The target is general stress protein 26, from bacteria.

Target sequence: MAFTDSTVVGIMSIPPTPREIIERAPYGSLATYANGHPRVRPMAFVLLDDGRLWSSTYHCSGKFLELQTNPHVEICFVDDRKLHVRIEGIVSLDGGPEKKRELLERNPKVRRHFPDELDPKFVHIEVRPSRIRWKKMGFCEYESFEFES

Starting minibinder sequence: QNSSSSFSSLFSDDEFDQFFMSDNVDDMIDEYEDFKSGRKSSSSKTKKQFIKRAREIIEEFGLEKIKKKFPDFDFDEFLAFLNQ

This is the structural model for those sequences.
């Protein structure tokens, strides 16, 4: 067992219901807001055990510039049962070779575009969630899970 | 192995490749439309930076491959914009 100290940020597992919805969804719709204008697009994500979401893009992409300008995002996942999850979070774009290598291991299809973690065009996208909301059925109130900041 | 727990099990390699290309090309087209609509400043610096990034996206994915997947987009007008 790893010995933890006070400098380790708490790792929180997301609840099973929203985890299942995310894992059944083909992609997440990532909302960004930059220069007074919102945008949303589908993106492929890897869900980590602690609720972080990883994706990737090219360094020349418009969303890379948008996220550098404003890292606050929301993601919506909709699964095959038409259940959804909304995830508020903050993006980090500074993942280095170790995180990039781990992303390539978790989703080998990414290697089709970034052969290795040293590719200068490879941008690692990490979403650190602050709040997850979901519904168990159609027209009902949201259930919520808050991450410590 | 839980193959149903990731989008990799829901996408073929070809589908993932098309998704990845579309993601980048759609960003480029959106930004171009912002210039056309006036939502984005037409300053020389801003426009030159976009043109550089757009050319890199075209080089990365190949113009003919992009045209095949985006048959209704006016590439003649767009390429003229890039050559300003």
């Amino acid at each position: 067992m790893a010995f933890t100290d006070s400098t380790v940020v708490g790792i929180m597992s997301i609840p099973p219901t929203p985890r299942e919805i995310i894992e059944r969804a083909p992609y997440g719709s990532l909302a960004t807001y930059a220069n007074g204008h919102p945008r949303v697009r589908p993106m492929a994500f890897v869900l980590l055990d602690d609720g972080r979401l990883w994706s990737s893009t090219y360094h020349c992409s418009g969303k890379f510039l948008e996220l550098q300008t404003n890292p606050h995002v929301e993601i919506c996942f909709v699964d095959d049962r038409k259940l959804h999850v909304r995830i508020e979070g903050i993006v980090s774009l500074d993942g280095g070779p170790e995180k990039k290598r781990e992303l390539l291991e978790r989703n080998p299809k990414v290697r089709r575009h970034f052969p290795d973690e040293l590719d200068p065009k490879f941008v690692h996208i990490e979403v650190r969630p602050s709040r997850i909301r979901w519904k168990k059925m159609g027209f009902c109130e949201y259930e919520s899970f808050e991450f410590e900041s | 192995q839980n193959s149903s727990s990731s989008f990799s099990s829901l996408f073929s390699d070809d589908e993932f490749d098309q998704f990845f290309m579309s993601d980048n090309v759609d960003d480029m087209i959106d930004e171009y439309e912002d210039f056309k609509s006036g939502r984005k400043s037409s300053s020389s610096k801003t426009k030159k930076q976009f043109i550089k990034r757009a050319r890199e996206i075209i080089e990365e994915f190949g113009l003919e491959k992009i045209k095949k997947k985006f048959p209704d987009f006016d590439f003649d007008e767009f390429l003229a914009f890039l050559n300003q």

All structures and binding effects described here are computer predictions, not measurements.

## Design 1

The starting binder is the first template, and it receives F7Y, F16Q and E31D. Loop residue F7 rests on target A44 and F45, F16 in helix 1 lies against target K109, V110 and H113, and E31 grazes target G62.

Computed binding goes down sharply. Y7 moves to target L47, and Q16 keeps only target K109. Losing the ring at 16 probably costs more than a new salt bridge from D31 to target R39 repays.

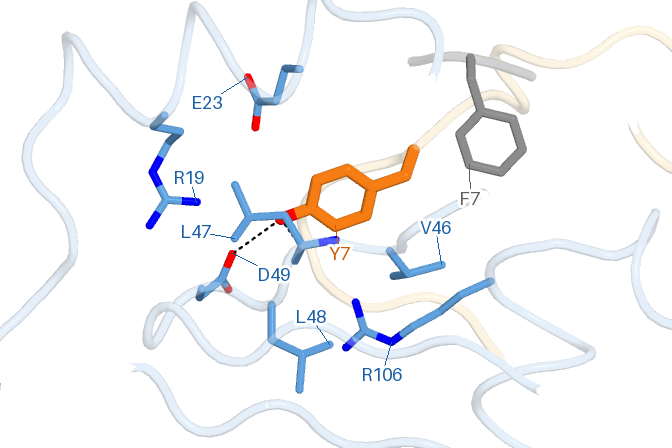
F7Y near target V46 and L47, with the old binder laid onto the new pose: old side chain gray, new one orange, target residues blue. Only one of the repeated predictions is pictured each time, with dashes for its possible hydrogen bonds; the text follows the consensus of the predictions, so the two can differ.

## Design 2

F20L and D30H both alter helix 1. F20 contacts target Y58, H113 and F114, while D30 forms a salt bridge with target R39.

The pair is predicted to weaken binding. L20 keeps the same neighbors, but H30 has no stable partner, and binder D27 loses packing on target G62 and K63. The missing negative charge and smaller hydrophobic side chain may both contribute.

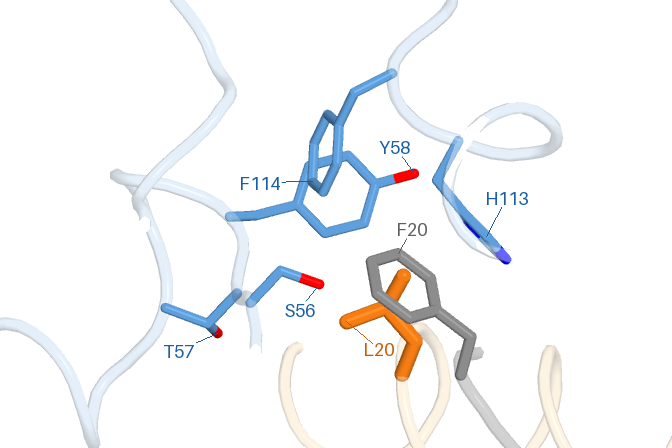
F20L with target Y58, H113 and F114.

## Design 3

F20S replaces the same ring, and D27H replaces an aspartate that touches target G62 and forms a salt bridge and hydrogen bond with target K63.

This is predicted to be severely damaging, and the binder cannot be placed reliably. Removing a hydrophobic anchor and a charge pair together is a plausible cause.

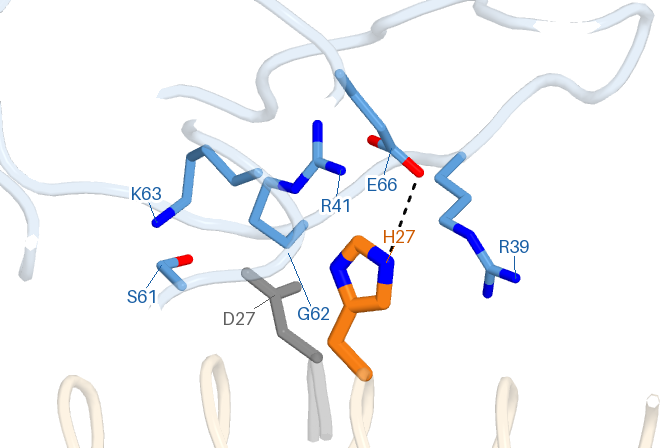
D27H with target G62 and K63.

## Design 4

The mutations are D34K, E56Q and E60R. D34 pairs with target R39. In helix 2, E56 contacts target H59 and C60, and E60 contacts target Y58 and K121.

Computed binding falls steeply, leaving no trustworthy pose. Putting positive charges where acids faced arginine and lysine probably creates repulsion.

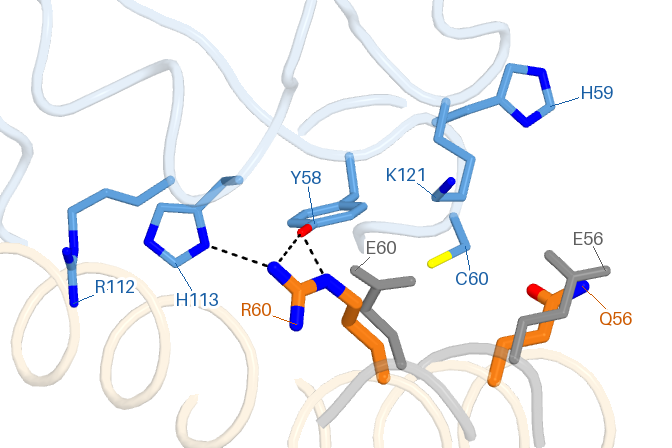
E60R and E56Q with target Y58, H59, C60 and K121.

## Design 5

S3G changes a loop serine with no lasting target contact. F16W enlarges the ring lying on target K109, V110 and H113.

The combination is predicted to strengthen binding and becomes the template. W16 keeps those neighbors, reaches target A44 and hydrogen bonds to the backbone of target K109. Tryptophan offers more surface and an NH donor that phenylalanine lacks. G3 only brushes the target, so W16 is the likelier, though unproven, cause.

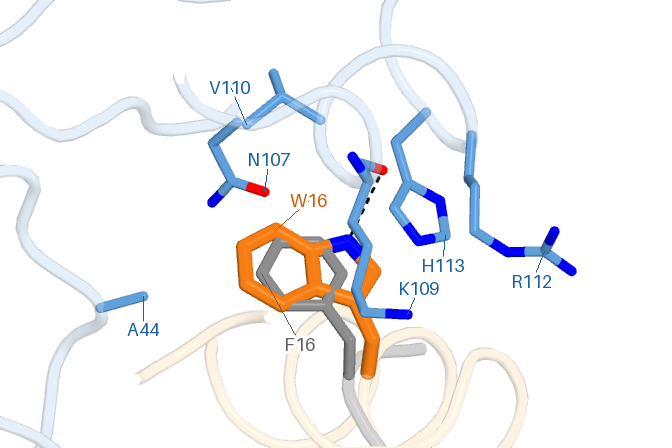
F16W with target A44, K109, V110 and H113.

## Design 6

S12Q, W16D and F19L come together. S12 skims target K109, W16 holds the contacts just described, and F19 rests on target P42.

Computed binding drops heavily, and the pose shifts. Q12 makes no stable contact, and L19 touches target Y27 and P42. D16 contacts target Y27 and pairs with target K109 but abandons V110 and H113. As with glutamine, a polar side chain seems a poor substitute for the ring.

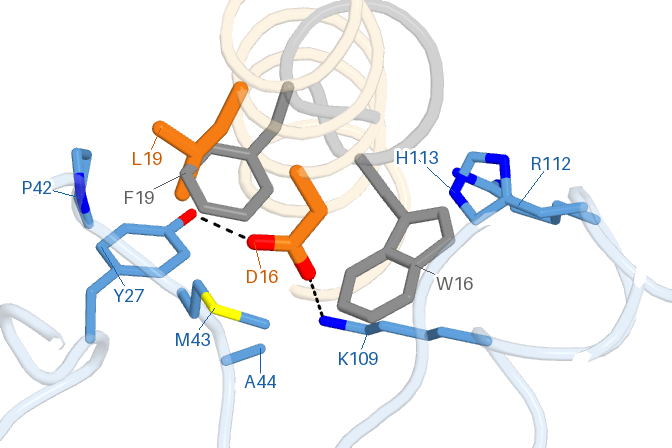
W16D and F19L with target Y27, P42, K109 and H113.

## Design 7

This design carries F11Y, N24T and D34S. Loop residue F11 touches target P26 and bonds through its backbone to target K109. N24 lies on target Y58, and D34 pairs with target R39.

The set is predicted to weaken binding greatly. Y11 loses the backbone bond, T24 moves to target S61, and S34 hardly reaches target R39. These losses probably add up, along with loosened contacts at binder D27.

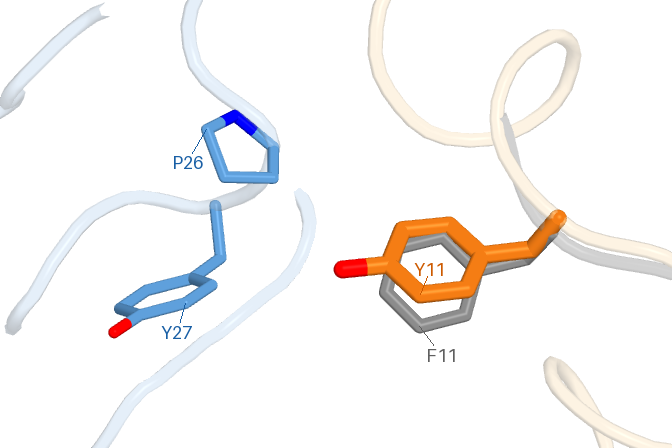
F11Y with target P26 and Y27.

## Design 8

S5N alters a serine that touches target V46 and hydrogen bonds to the backbone of target F45. D30Q neutralizes an acid paired with target R39.

Computed binding goes down. N5 barely meets the target. Q30 still hydrogen bonds to target R39, but a neutral amide probably holds arginine less well than a carboxylate does.

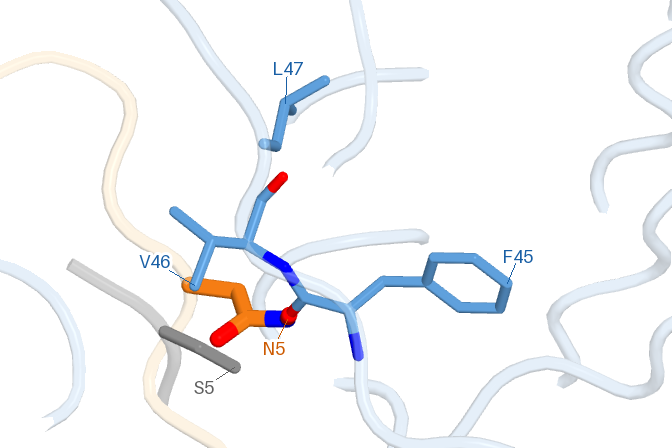
S5N with target F45, V46 and L47.

## Design 9

The binder takes S4Y, R39T and R53Y. S4 grazes target R106. The binder's own R39 touches target H37, close to the like-charged target R39, and R53 contacts target C60 and hydrogen bonds to its backbone.

These mutations are predicted to be damaging. Y4 stays peripheral, and T39 loses contact. Y53 spreads over target Y58, C60 and S61, but its backbone bond is gone, and binder E56 and I57 leave C60. That disruption may outweigh any relief from charge repulsion.

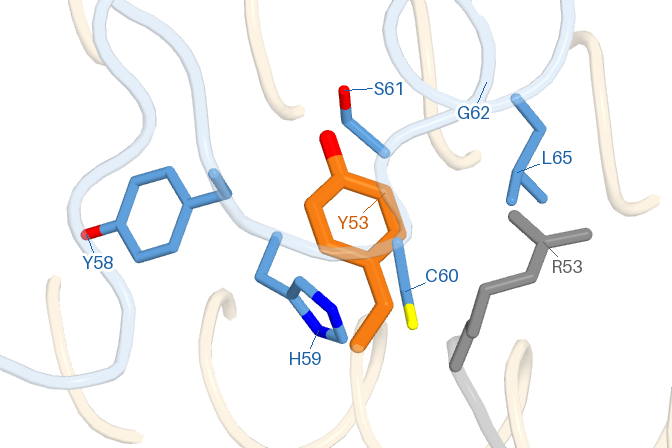
R53Y with target Y58, C60 and S61.

## Design 10

F20W, D34E and R39E are combined. In this template, F20 touches target H113 and F114, D34 pairs with target R39, and binder R39 rests on target H37.

Computed binding goes down a long way. Yet W20 adds target S56, T57 and Y58, and E34 keeps the salt bridge. E39 barely reaches target H37, and binder D17 and D27 lose hydrogen bonds, but the contacts do not readily explain so large a fall.

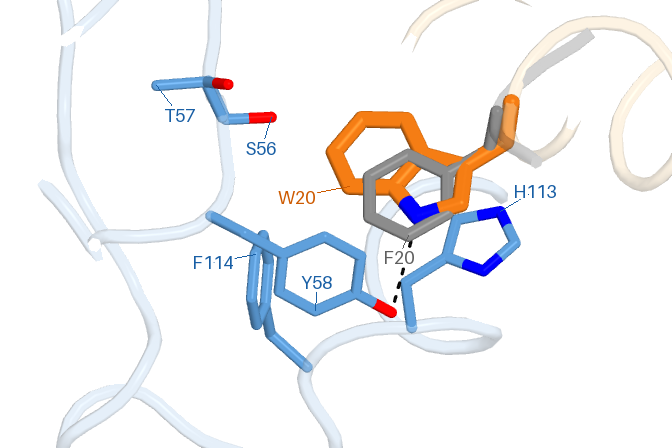
F20W with target S56, T57, Y58, H113 and F114.

## Design 11

The mutations are F7L, D13Y and D30Q. F7 now lies on target P26, Y27 and A44. D13, in helix 1, forms salt bridges with target K109 and R112, as D30 does with target R39.

The predicted damage is large. L7 finds additional neighbors, but Y13 merely leans on its former partners, Q30 loses contact, and binder W16 loses its hydrogen bond. Extra packing apparently cannot replace the charge pairs.

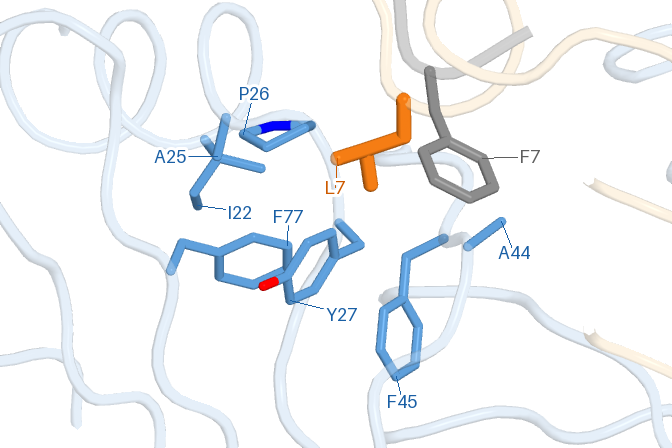
F7L with target A25, P26, Y27, F45 and F77.

## Design 12

F20L shrinks the side chain on target H113 and F114. D27Y replaces the acid that bonds to target G62 and K63.

Computed binding declines sharply as the binder shifts position. L20 retains only target H113. Y27 of the binder hydrogen bonds to target E66 but gives up K63. Like design 3, this suggests that a large ring at 20, an acid at 27, or both matter.

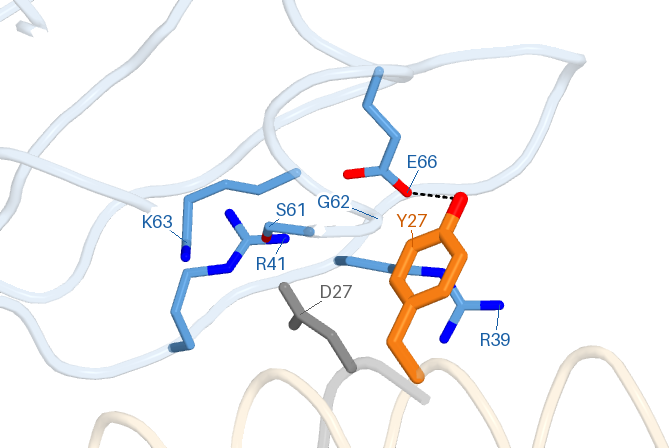
D27Y with target R39, G62, K63 and E66.

## Design 13

Here the mutations are F19V, R39G and E60Y. F19 touches target P42, binder R39 touches target H37, and E60 lies on target Y58 while pairing with target K121.

They are predicted to weaken binding substantially. V19 scarcely reaches target P42, and G39 has no stable contact. Y60 keeps both neighbors without the salt bridge and hydrogen bonds to the backbone of target H113. Lost packing at 19 and 39 may be responsible.

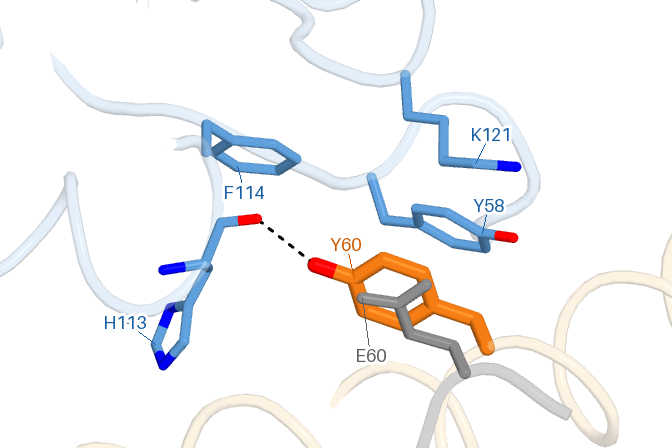
E60Y with target Y58, H113 and K121.

## Design 14

F7A trims the ring on target P26, Y27 and A44. F20W enlarges the one on target H113 and F114, and N24H changes a neighbor of target Y58.

Computed binding goes up, and this becomes the template. A7 keeps only target P26. W20 extends to target S56, T57 and Y58, hydrogen bonding to Y58, while H24 bonds to target T57 and the Y58 backbone. Together, the two rings probably cover this patch better. W20 made the same contacts in design 10, so its value may depend on the accompanying mutations.

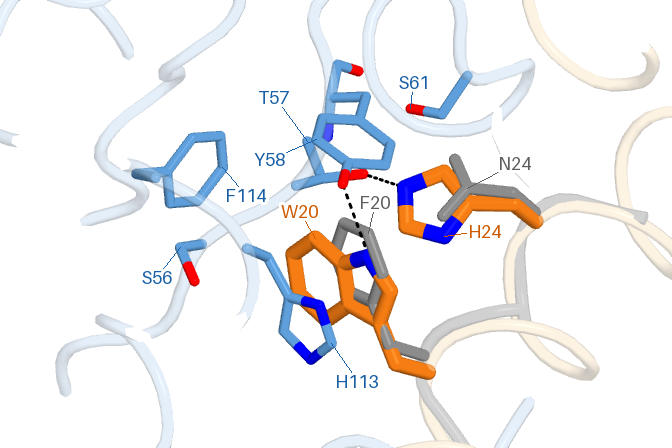
F20W and N24H with target S56, T57, Y58 and H113.

## Design 15

Q1G alters the binder's first residue, which grazes target P108. In helix 2, I57M changes a contact with target C60, and E60I removes a hydrogen bond to target Y58 and a salt bridge with target K121.

The set is predicted to be advantageous and is carried forward as the template. G1 makes no stable contact, M57 spans target Y58, C60 and S61, and I60 lies against target Y58 and K121. Nonpolar packing around the tyrosine likely makes up for the lost polar bonds. Binder D27 also gains a salt bridge with target R41.

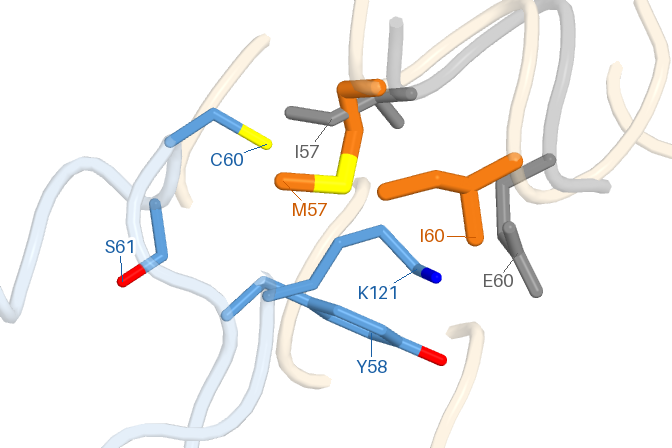
E60I and I57M with target Y58, C60, S61 and K121.

## Design 16

F19L, D34F and E56A are made together. F19 now covers target Y27, P42, M43 and A44, D34 pairs with target R39, and E56 touches target C60.

Computed binding goes down. A56 keeps its contact, but L19 no longer reaches target M43 or A44, F34 trades the salt bridge for packing on target H37 and R39, and binder D27 lets go of target K63. Thinner packing and lost charge pairs are both plausible causes.

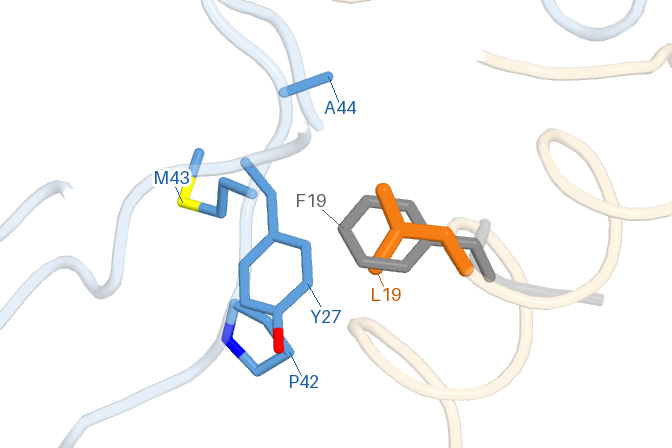
F19L with target Y27, P42, M43 and A44.

## Design 17

S4T changes a serine that just brushes target E23. R53M replaces the arginine bonded to the backbone of target C60.

The pair is predicted to weaken binding. T4 remains marginal, and M53 touches target C60, S61 and L65 without a hydrogen bond. As with tyrosine here, broader packing seems not to replace that bond.

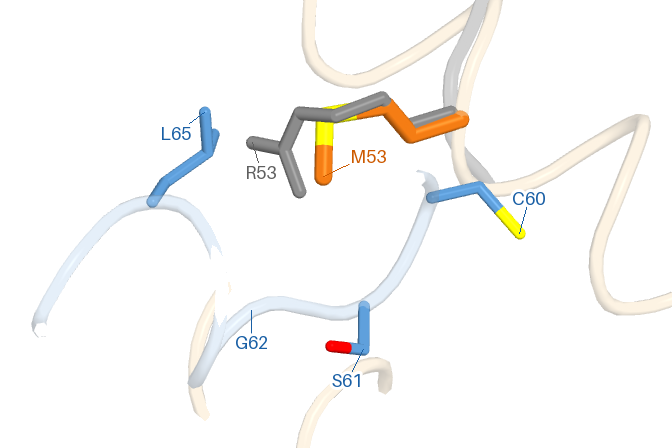
R53M with target C60, S61 and L65.

## What the predictions favor

The best is design 15, carrying Q1G, S3G, F7A, F16W, F20W, N24H, I57M and E60I. Its interface is modelled with confidence, and its computed binding is far above that of the starting binder.

Final sequence: GNGSSSASSLFSDDEWDQFWMSDHVDDMIDEYEDFKSGRKSSSSKTKKQFIKRAREMIEIFGLEKIKKKFPDFDFDEFLAFLNQ

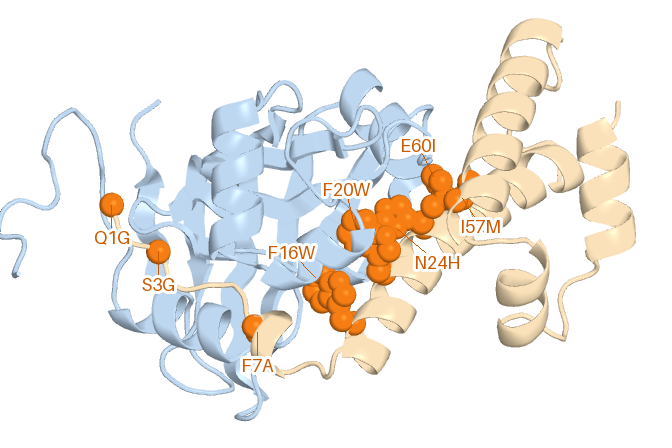
The final complex, with the target pale blue, the binder pale orange and side chains that differ from the start as orange spheres.

Most mutations were tested in groups, so individual preferences are inferences. The predictions favor aromatic side chains along helix 1: W16 against target K109, V110 and H113, F19 over target Y27 and P42 to A44, and W20 with H24 around target T57 and Y58. In the loop, F11 stays on target P26, while alanine suffices at 7.

They also favor acids facing the target's positive charges: D13 and D17 by target K109 and R112, D23 and D27 by target K63, and D30 and D34 by target R39. Helix 2 appears best served by nonpolar M57 and I60 around target Y58, with R53 bonding to the backbone of target C60.

The changes to avoid are smaller side chains at 16, 19 or 20, loss or reversal of the charge at 13, 27, 30 or 34, and trading the hydrogen bond at 53 for packing alone.